Nanobody mutants against a DUF1659 domain protein, one step at a time

The target is a DUF1659 domain-containing protein from Tepidibacter, and the binder is a nanobody, a single antibody domain that reaches its target mostly through three loops: CDR1, CDR2 and CDR3. Residues are numbered sequentially along each chain as shown, not by an antibody scheme.

Target sequence: MAVVKIPKESLIKLTFSLGLDEHGKEILRKKSLSHVKNDATDDNIYYVAKGISGLQQHTLMDVVRQDNSSLSE
Starting binder sequence: QVQLVESGGGLVQPGGRLRLSCAASGFTSSLNLMQWYRQSPGTERELVAAILLDIDLTDYGDSVKGRFTISRDNAKTTVYLEMNSLKPEDTATYYCSAIVDARRYWGRGTQVTVSS

A model of the two together, with the target as the first chain:
């Protein structure tokens, strides 16, 4: 019996810069987008993240896509 | 093809309220960001509010937070901007915008004028 991989919803982790602290180090803020359907393309996820960054007037530093799957028979 | 059509603009007194609608069609992906922008003559467009339709994540620009509410209908074909406690500074053309399939689309805008 072959093992079947079943894709689940993705988690998108965003990192924004709030600017520099008094020592010149980046102040980072993180936000997660839960329950993203697995058919969302990487390109679309990235441009959505860019759109979100404009509202907070913060610089988008990183976009991580975490895909999840279950395994069963 | 993506199409966005705004409505609901008008003339209102300071402290008043309006509700804008953006009728959307042609969405082909599962992750769609809908946004409201506004622009006064001689200024750059200002991002006002956003909603991620599939997960109902909302956010607002600082100048409207607490006064404006973005929402959508159950079919996710219409997005609303409820504007309360309106100020003369809110006078602008309001544009609906969407990011769909890694591309940005714009509506033609609706005028909101806040004046005594």
């Amino acid at each position: 019996m072959a093992v079947v991989k079943i894709p689940k919803e993705s988690l998108i982790k965003l990192t924004f810069s709030l600017g520099l602290d008094e020592h010149g180090k980046e102040i980072l803020r993180k936000k997660s987008l839960s329950h993203v359907k697995n058919d969302a393309t990487d390109d679309n996820i990235y441009y959505v993240a860019k759109g979100i960054s404009g509202l907070q007037q913060h610089t988008l530093m990183d976009v991580v896509r975490q895909d999840n799957s279950s395994l069963s028979e | 093809q993506v199409q966005l059509v705004e409505s609901g603009g008008g003339l209102v007194q300071p402290g008043g309220r309006l509700r804008l609608s953006c009728a959307a069609s042609g969405f082909t992906s599962s992750l769609n960001l809908m946004q409201w922008y506004r622009q006064s003559p001689g200024t750059e467009r200002e991002l006002v509010a956003a909603i991620l339709l599939d997960i109902d994540l909302t956010d607002y620009g600082d100048s409207v937070k607490g006064r404006f509410t973005i929402s959508r209908d159950n079919a996710k074909t219409t997005v609303y901007l409820e504007m309360n406690s309106l100020k003369p500074e809110d006078t602008a053309t309001y544009y609906c915008s969407a990011i769909v399939d890694a591309r940005r689309y714009w509506g033609r805008g609706t005028q909101v004028t806040v004046s005594s």

The structures here are computed, and every effect on binding comes from a structure prediction model's scoring of the interface; nothing was measured.

The site on the target combines a greasy surface with a polar, charged rim. Target residues I45, Y47, V48, G51, I52 and L55 lie in helices, and L33 lies in a strand beside K31. Loops contribute V36, K37, D39 and A40. In the starting model, binder L31 and L33 (CDR1), L52 (CDR2) and I99 (CDR3) cover much of the greasy part, while binder S29, S30 and D101 form hydrogen bonds at the rim. Each mutant below is built on the best design so far and compared with it.

The first mutant carries S30E, in CDR1. The verdict on S30E is reduced binding, as predicted. S30 rests against target K37 and hydrogen-bonds to target D39. E30 stays against K37 and forms a salt bridge with it, but the bond to D39 is gone. A likely reason is that a negative side chain is a poor neighbor for the acidic D39. The starting design remains the best so far.

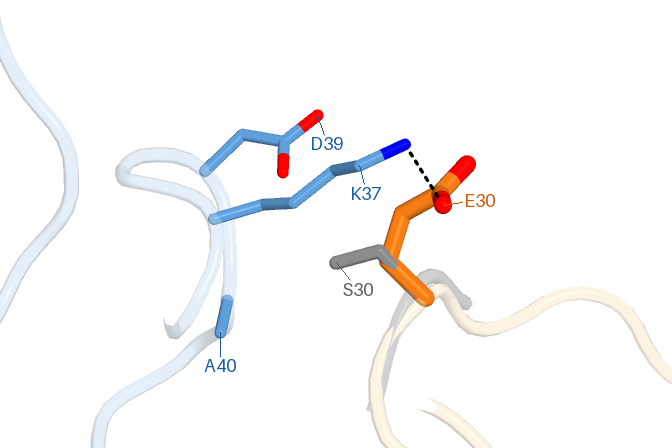
S30E in close-up, with the old side chain in gray, the new one in orange and target residues K37, D39 and A40 in blue. These views use one predicted model apiece and draw its polar contacts as dashes; only those that persist from model to model count as bonds in the text.

The next mutant carries D101Y, in CDR3. Assuming the binder acquires D101Y, the complex with the target is predicted to be less stable. The backbone of D101 hydrogen-bonds to target N44; Y101 loses that bond and only grazes N44. Perhaps the much larger tyrosine cannot be housed here without disturbing the loop. The mutation is dropped.

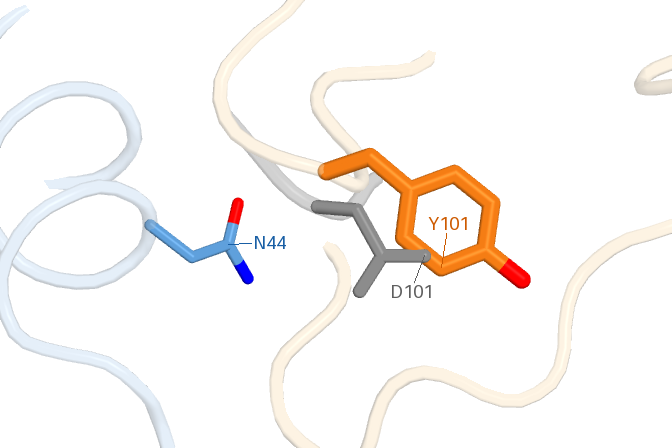
D101Y in close-up, with target residue N44.

Now consider I99Y, also in CDR3. Scoring I99Y suggests much poorer binding to the target. I99 sits against target Y47 and V48, a snug greasy contact. With Y99 the model no longer settles on a reliable placement, so there are no new contacts to read. Tyrosine is bulkier than isoleucine and carries a polar hydroxyl, which may not suit this spot. I99 stays.

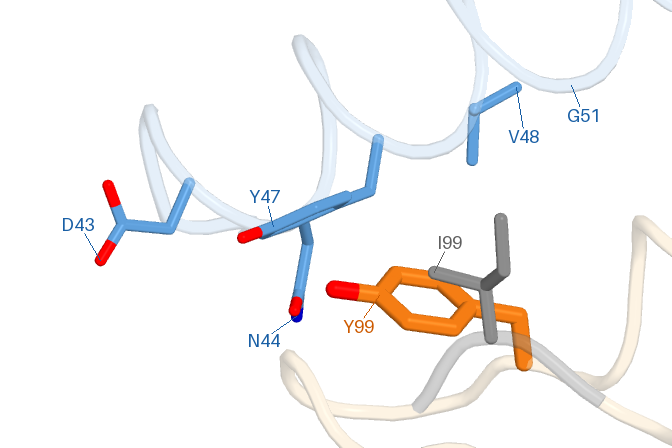
I99Y in close-up, with target residues D43, N44, Y47, V48 and G51.

Between those two positions lies V100, and this mutant carries V100S. The predicted outcome is a gain of affinity. Yet V100 has only a glancing contact with target N44, and S100 has the same; elsewhere, binder L52 even loses its contact with target V48. The contacts do not explain the gain. V100S is carried forward, and the mutant becomes the best design so far.

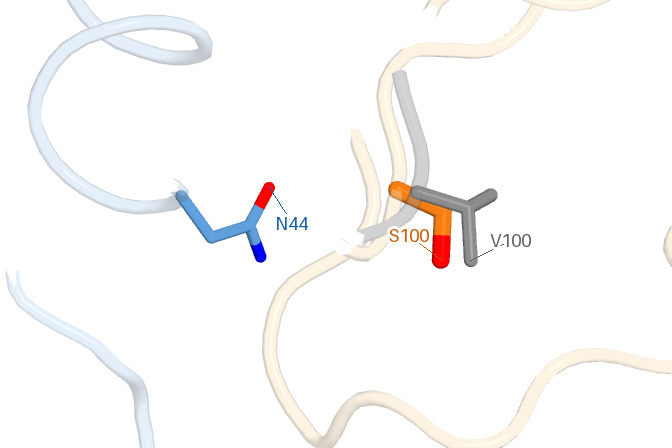
V100S in close-up, with target residue N44.

The next mutant changes two CDR2 residues, L52H/D59N. For this pair, the predicted affinity shows a large loss. L52 lies against target L33, and D59 against target L55; the double mutant has no dependable placement at all. Histidine is more polar than leucine and so a weaker match for L33, which may contribute, but the pair cannot tell us which mutation does the harm. Neither is kept.

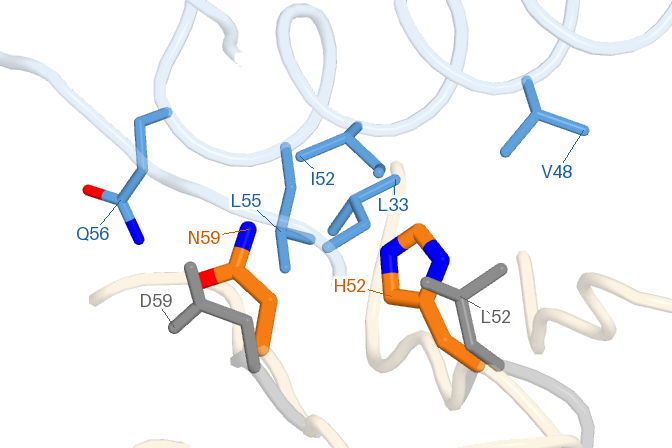
L52H/D59N laid onto the earlier design's pose, with target residues L33, V48, I52, L55 and Q56.

D59 is then changed by itself, to phenylalanine. The D59F mutant shows strongly reduced binding to the target in the prediction. Instead of resting against target L55, F59 nestles against target L33, V36 and V48, and the whole binder adopts a different pose. A large greasy side chain probably favors that greasy surface, at the expense of the original arrangement. D59 stays.

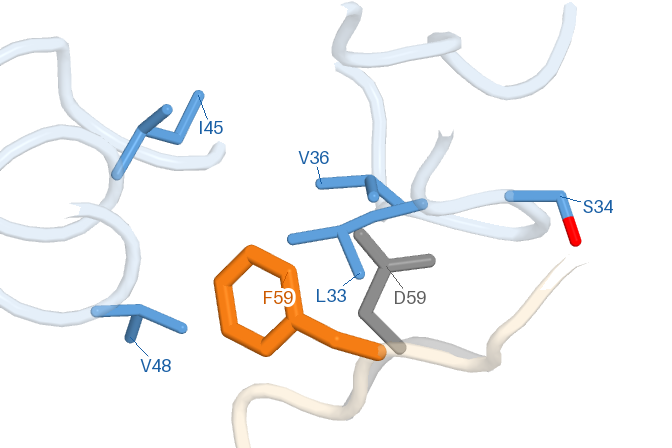
D59F in close-up, with the old binder laid onto the new pose and target residues L33, S34, V36, I45 and V48.

In CDR1, the next mutant carries S29Y/L31F. The verdict on S29Y/L31F is unchanged binding, again as predicted. S29 gives up its hydrogen bond to target N44, and Y29 leans on target D39 instead. F31 keeps the backbone hydrogen bond to N44 and spreads from target I45 and V48 to L33, V36 and A40 as well. The backbone of S30 also gains a hydrogen bond to D39. Gains and losses may simply offset each other. The pair is not carried forward.

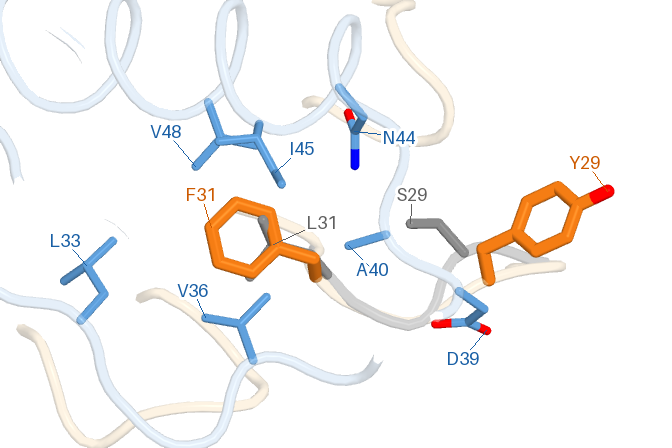
S29Y/L31F in close-up, with target residues L33, V36, D39, A40, N44, I45 and V48.

T58S is a small trim in CDR2. Assuming the binder acquires T58S, the complex with the target is expected to be more stable. Neither T58 nor S58 holds a steady contact with the target. The one recorded change is that binder I55 now reaches target V36, which is too little to account for the result with confidence. T58S joins V100S in the best design so far.

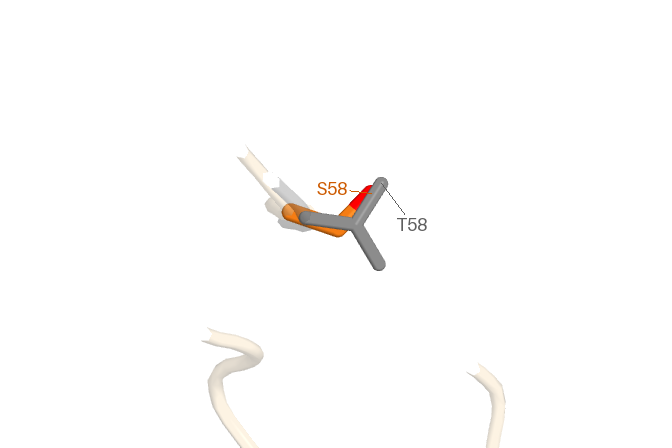
T58S in close-up, where no target residue is close enough to be drawn.

The next mutant pairs two CDR1 mutations, S30G/L33R. Scoring S30G/L33R suggests far poorer binding to the target. S30 holds K37 and D39 as before, and L33 fits against target V48, G51 and I52. The double mutant has no trustworthy pose. Placing a charged arginine against greasy V48 and I52 is a plausible cause, though losing the S30 side chain could matter too. Both original residues stay.

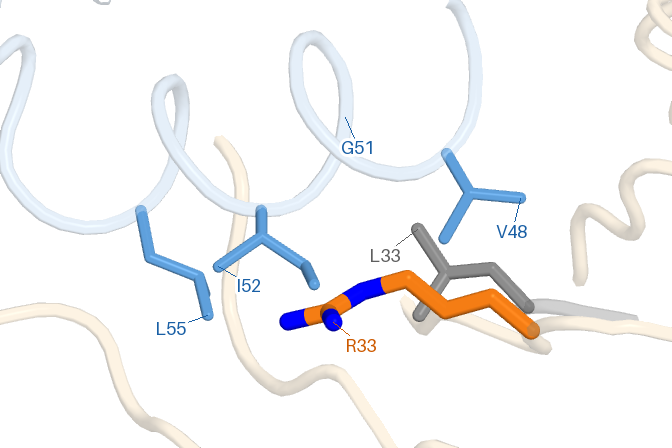
L33R, from the S30G/L33R mutant, laid onto the earlier design's pose, with target residues V48, G51, I52 and L55.

Back in CDR2, this mutant carries I55S/L57Y. The predicted outcome is no change in affinity. I55 loses its greasy contact with target V36, while S55 hydrogen-bonds to the backbone of target S34. Y57 keeps L57's contact with target K31 and adds target L33 and I52. Binder L31 also gains V36. The broader reach of the aromatic ring may compensate for the lost isoleucine, but the pair does not separate the two effects. It is not carried forward.

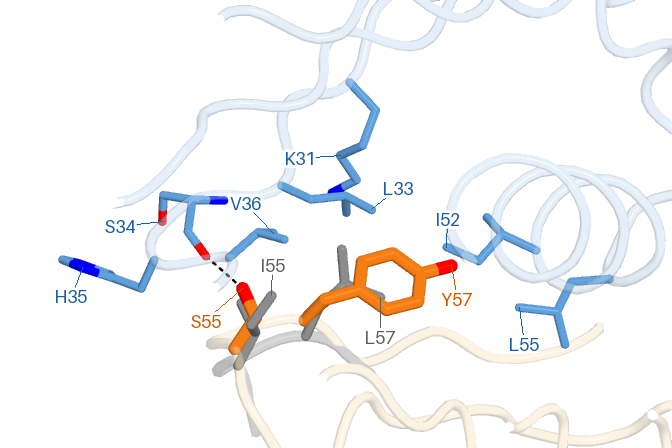
I55S/L57Y in close-up, with target residues K31, L33, S34, H35, V36, I52 and L55.

S29L/I99T joins a CDR1 mutation to a CDR3 one. For this mutant, the predicted affinity shows a loss. L29 no longer hydrogen-bonds to target N44 and rests against D39 instead. T99 still touches Y47 and V48, and binder L31 gains A40. Replacing a polar serine with leucine costs a bond at the rim, and threonine is less greasy than isoleucine; either may contribute. The best design so far is unchanged.

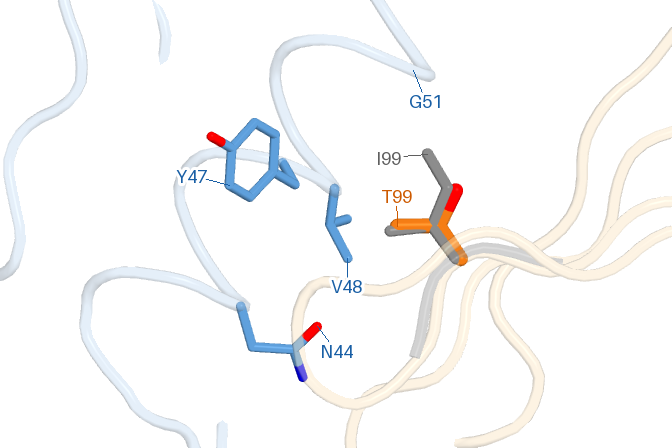
I99T, from the S29L/I99T mutant, in close-up, with target residues N44, Y47, V48 and G51.

The next mutant carries I99Y/D101L, both in CDR3. It shows strongly reduced binding to the target in the prediction. Once more no convincing pose emerges, so the contacts of I99 with Y47 and V48 and the backbone hydrogen bond of D101 to N44 have no readable replacements. I99Y had a similar effect alone, so it may be enough to explain this result; what D101L adds is unknown. Both mutations are dropped.

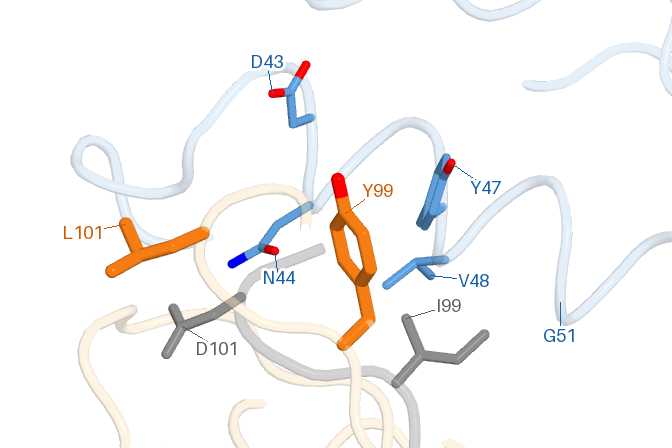
I99Y/D101L in close-up, with target residues D43, N44, Y47, V48 and G51.

S30 now receives a positive charge, as S30R. The verdict on S30R is greatly reduced binding, by prediction. R30 forms a salt bridge with target D39, but it also sits close to target K37, which carries the same charge. Binder L57 loses its contact with target K31 as well. Repulsion between R30 and K37 probably outweighs the salt bridge. S30 stays.

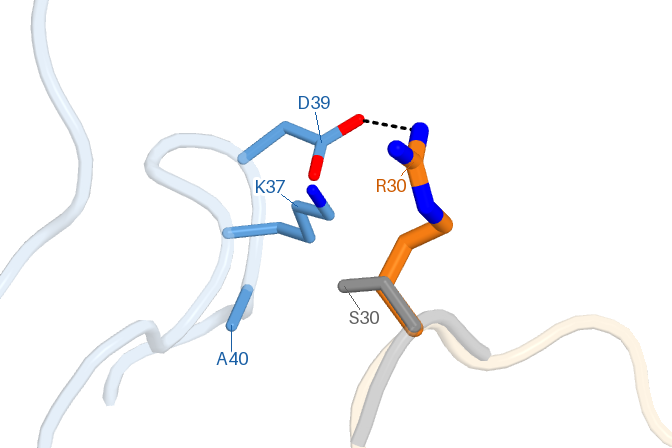
S30R in close-up, with target residues K37, D39 and A40.

The next mutant puts two aromatic residues into CDR2, L52F/L57W. Assuming the binder acquires L52F/L57W, the complex with the target is predicted to be more stable. L52 touches only target L33, whereas F52 reaches L33, V48 and I52. L57 touches K31, whereas W57 covers L33, I52 and L55. Binder I55 gains L33, while binder L31 loses V48 and binder L33 loses I52. Larger aromatic side chains probably cover more of this greasy surface, though the credit cannot be divided between them. Both are carried forward, giving a new best design so far.

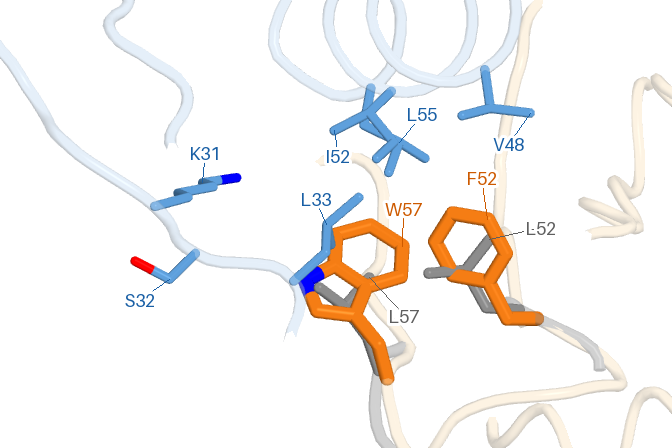
L52F/L57W in close-up, with target residues K31, S32, L33, V48, I52 and L55.

D101G removes a whole side chain from CDR3. Scoring D101G suggests unchanged binding to the target. G101 keeps the backbone hydrogen bond to N44, which suggests that the aspartate side chain itself is not essential. Around it, binder S29 and A102 lose their hydrogen bonds to N44, while binder L31 gains V48. The mutation is not carried forward.

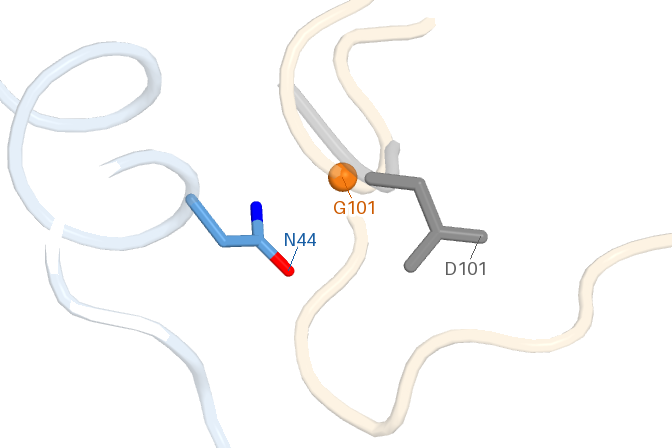
D101G in close-up, with target residue N44.

In CDR1, the next mutant carries L31P. The predicted outcome is a large loss of affinity. L31 rests against target A40 and I45, and its backbone hydrogen-bonds to N44. With P31 the model gives no reliable placement. Proline's ring restricts the backbone, a likely problem at a position whose backbone takes part in binding. L31 stays.

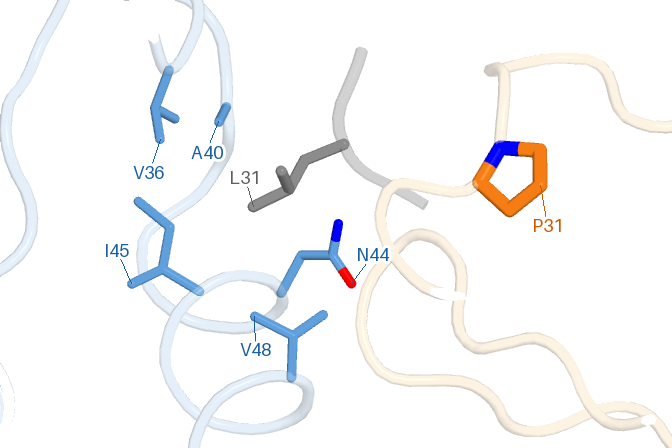
L31P laid onto the earlier design's pose, with target residues V36, A40, N44, I45 and V48.

L31I/D101E looks much gentler, since both residues keep their general character. For this pair, the predicted affinity nevertheless shows a large loss. The model finds no dependable pose, so the contacts of L31 and the backbone bond of D101 cannot be followed. Isoleucine is as greasy as leucine but shaped differently, and glutamate is longer than aspartate; the contacts do not show which matters. Neither is kept.

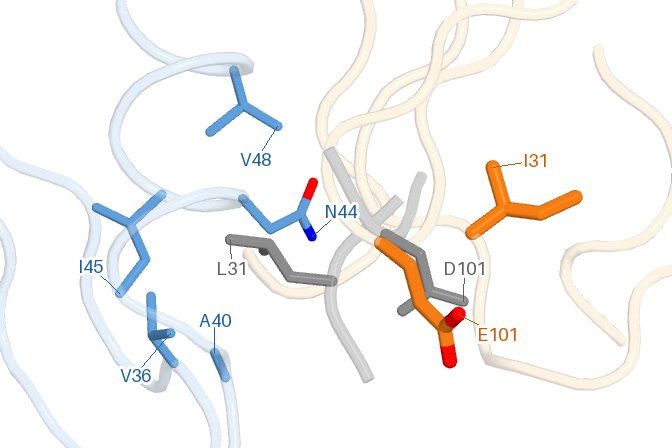
L31I/D101E laid onto the earlier design's pose, with target residues V36, A40, N44, I45 and V48.

S30N swaps one small, neutral polar residue for another. The S30N mutant shows unchanged binding to the target in the prediction. N30 preserves both the contact with K37 and the hydrogen bond to D39, which fits the result well. With no gain, S30 remains.

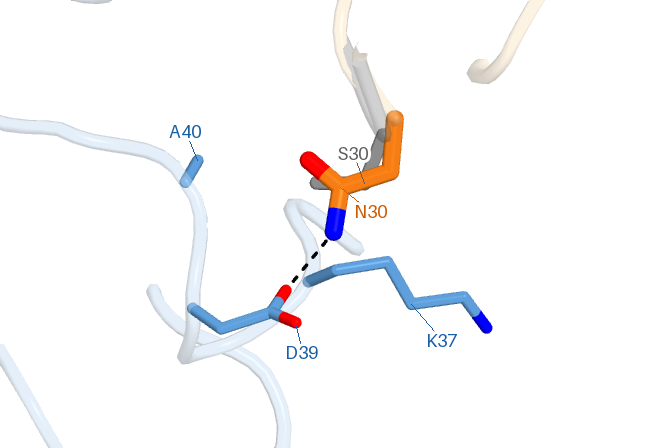
S30N in close-up, with target residues K37, D39 and A40.

L31T, in CDR1, shortens a greasy side chain and makes it more polar. The verdict on L31T is greatly reduced binding, as computed. T31 keeps the backbone hydrogen bond to N44 but loses the contacts with A40 and I45, and binder I55 loses L33. The greasy bulk of leucine therefore seems to matter here, beyond the backbone bond. L31 stays.

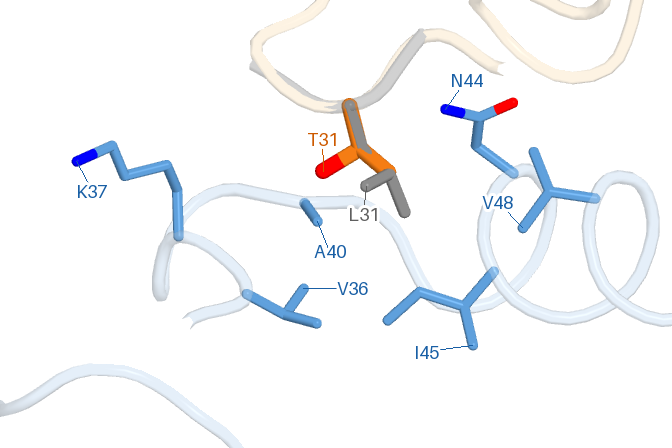
L31T in close-up, with target residues V36, K37, A40, N44, I45 and V48.

The best design overall is therefore the one with V100S, T58S and L52F/L57W. It is predicted to bind far better than the starting design, and its modelled interface is confident.

Final binder sequence: QVQLVESGGGLVQPGGRLRLSCAASGFTSSLNLMQWYRQSPGTERELVAAIFLDIDWSDYGDSVKGRFTISRDNAKTTVYLEMNSLKPEDTATYYCSAISDARRYWGRGTQVTVSS

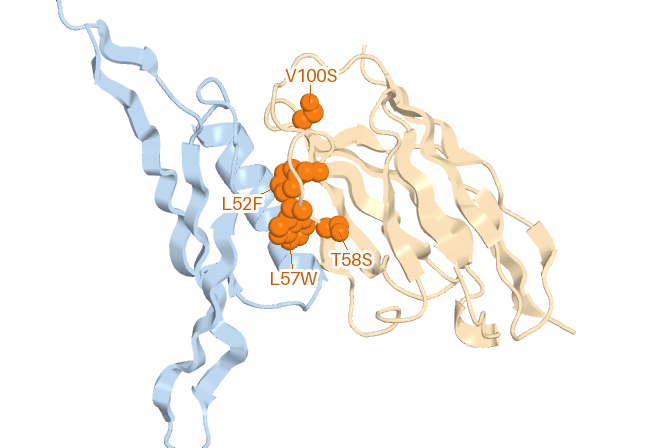
The whole final complex, with the target in pale blue, the binder in pale orange and the side chains that differ from the start as orange spheres.

What does this target want from a binder? The predictions favor a greasy center. Position 31 needs a large greasy side chain: leucine serves well, phenylalanine holds its own alongside S29Y, and threonine and proline fail. Isoleucine fails too, but only together with D101E. Leucine at 33 suits V48 and G51, and arginine there is best avoided, though it was tried only with S30G. Positions 52 and 57 favor broad aromatic residues over L33, I52 and their neighbors, with the credit shared. Isoleucine at 99 fits Y47 and V48; tyrosine is a poor choice, and threonine is doubtful.

The rim asks for restraint. Position 30 favors a small, neutral polar residue between K37 and D39, and either charge is costly. Serine at 29 offers N44 a hydrogen bond, although its replacements were tested only in pairs. Aspartate at 59 rests against L55 and, in the final model, forms a salt bridge with K31; phenylalanine there shifts the pose. At 101 the backbone bond to N44 seems to matter more than the side chain, since glycine is tolerated and tyrosine is not. Finally, serine at 58 and 100 is favored for reasons the contacts do not reveal, a reminder that a contact list is only part of the story.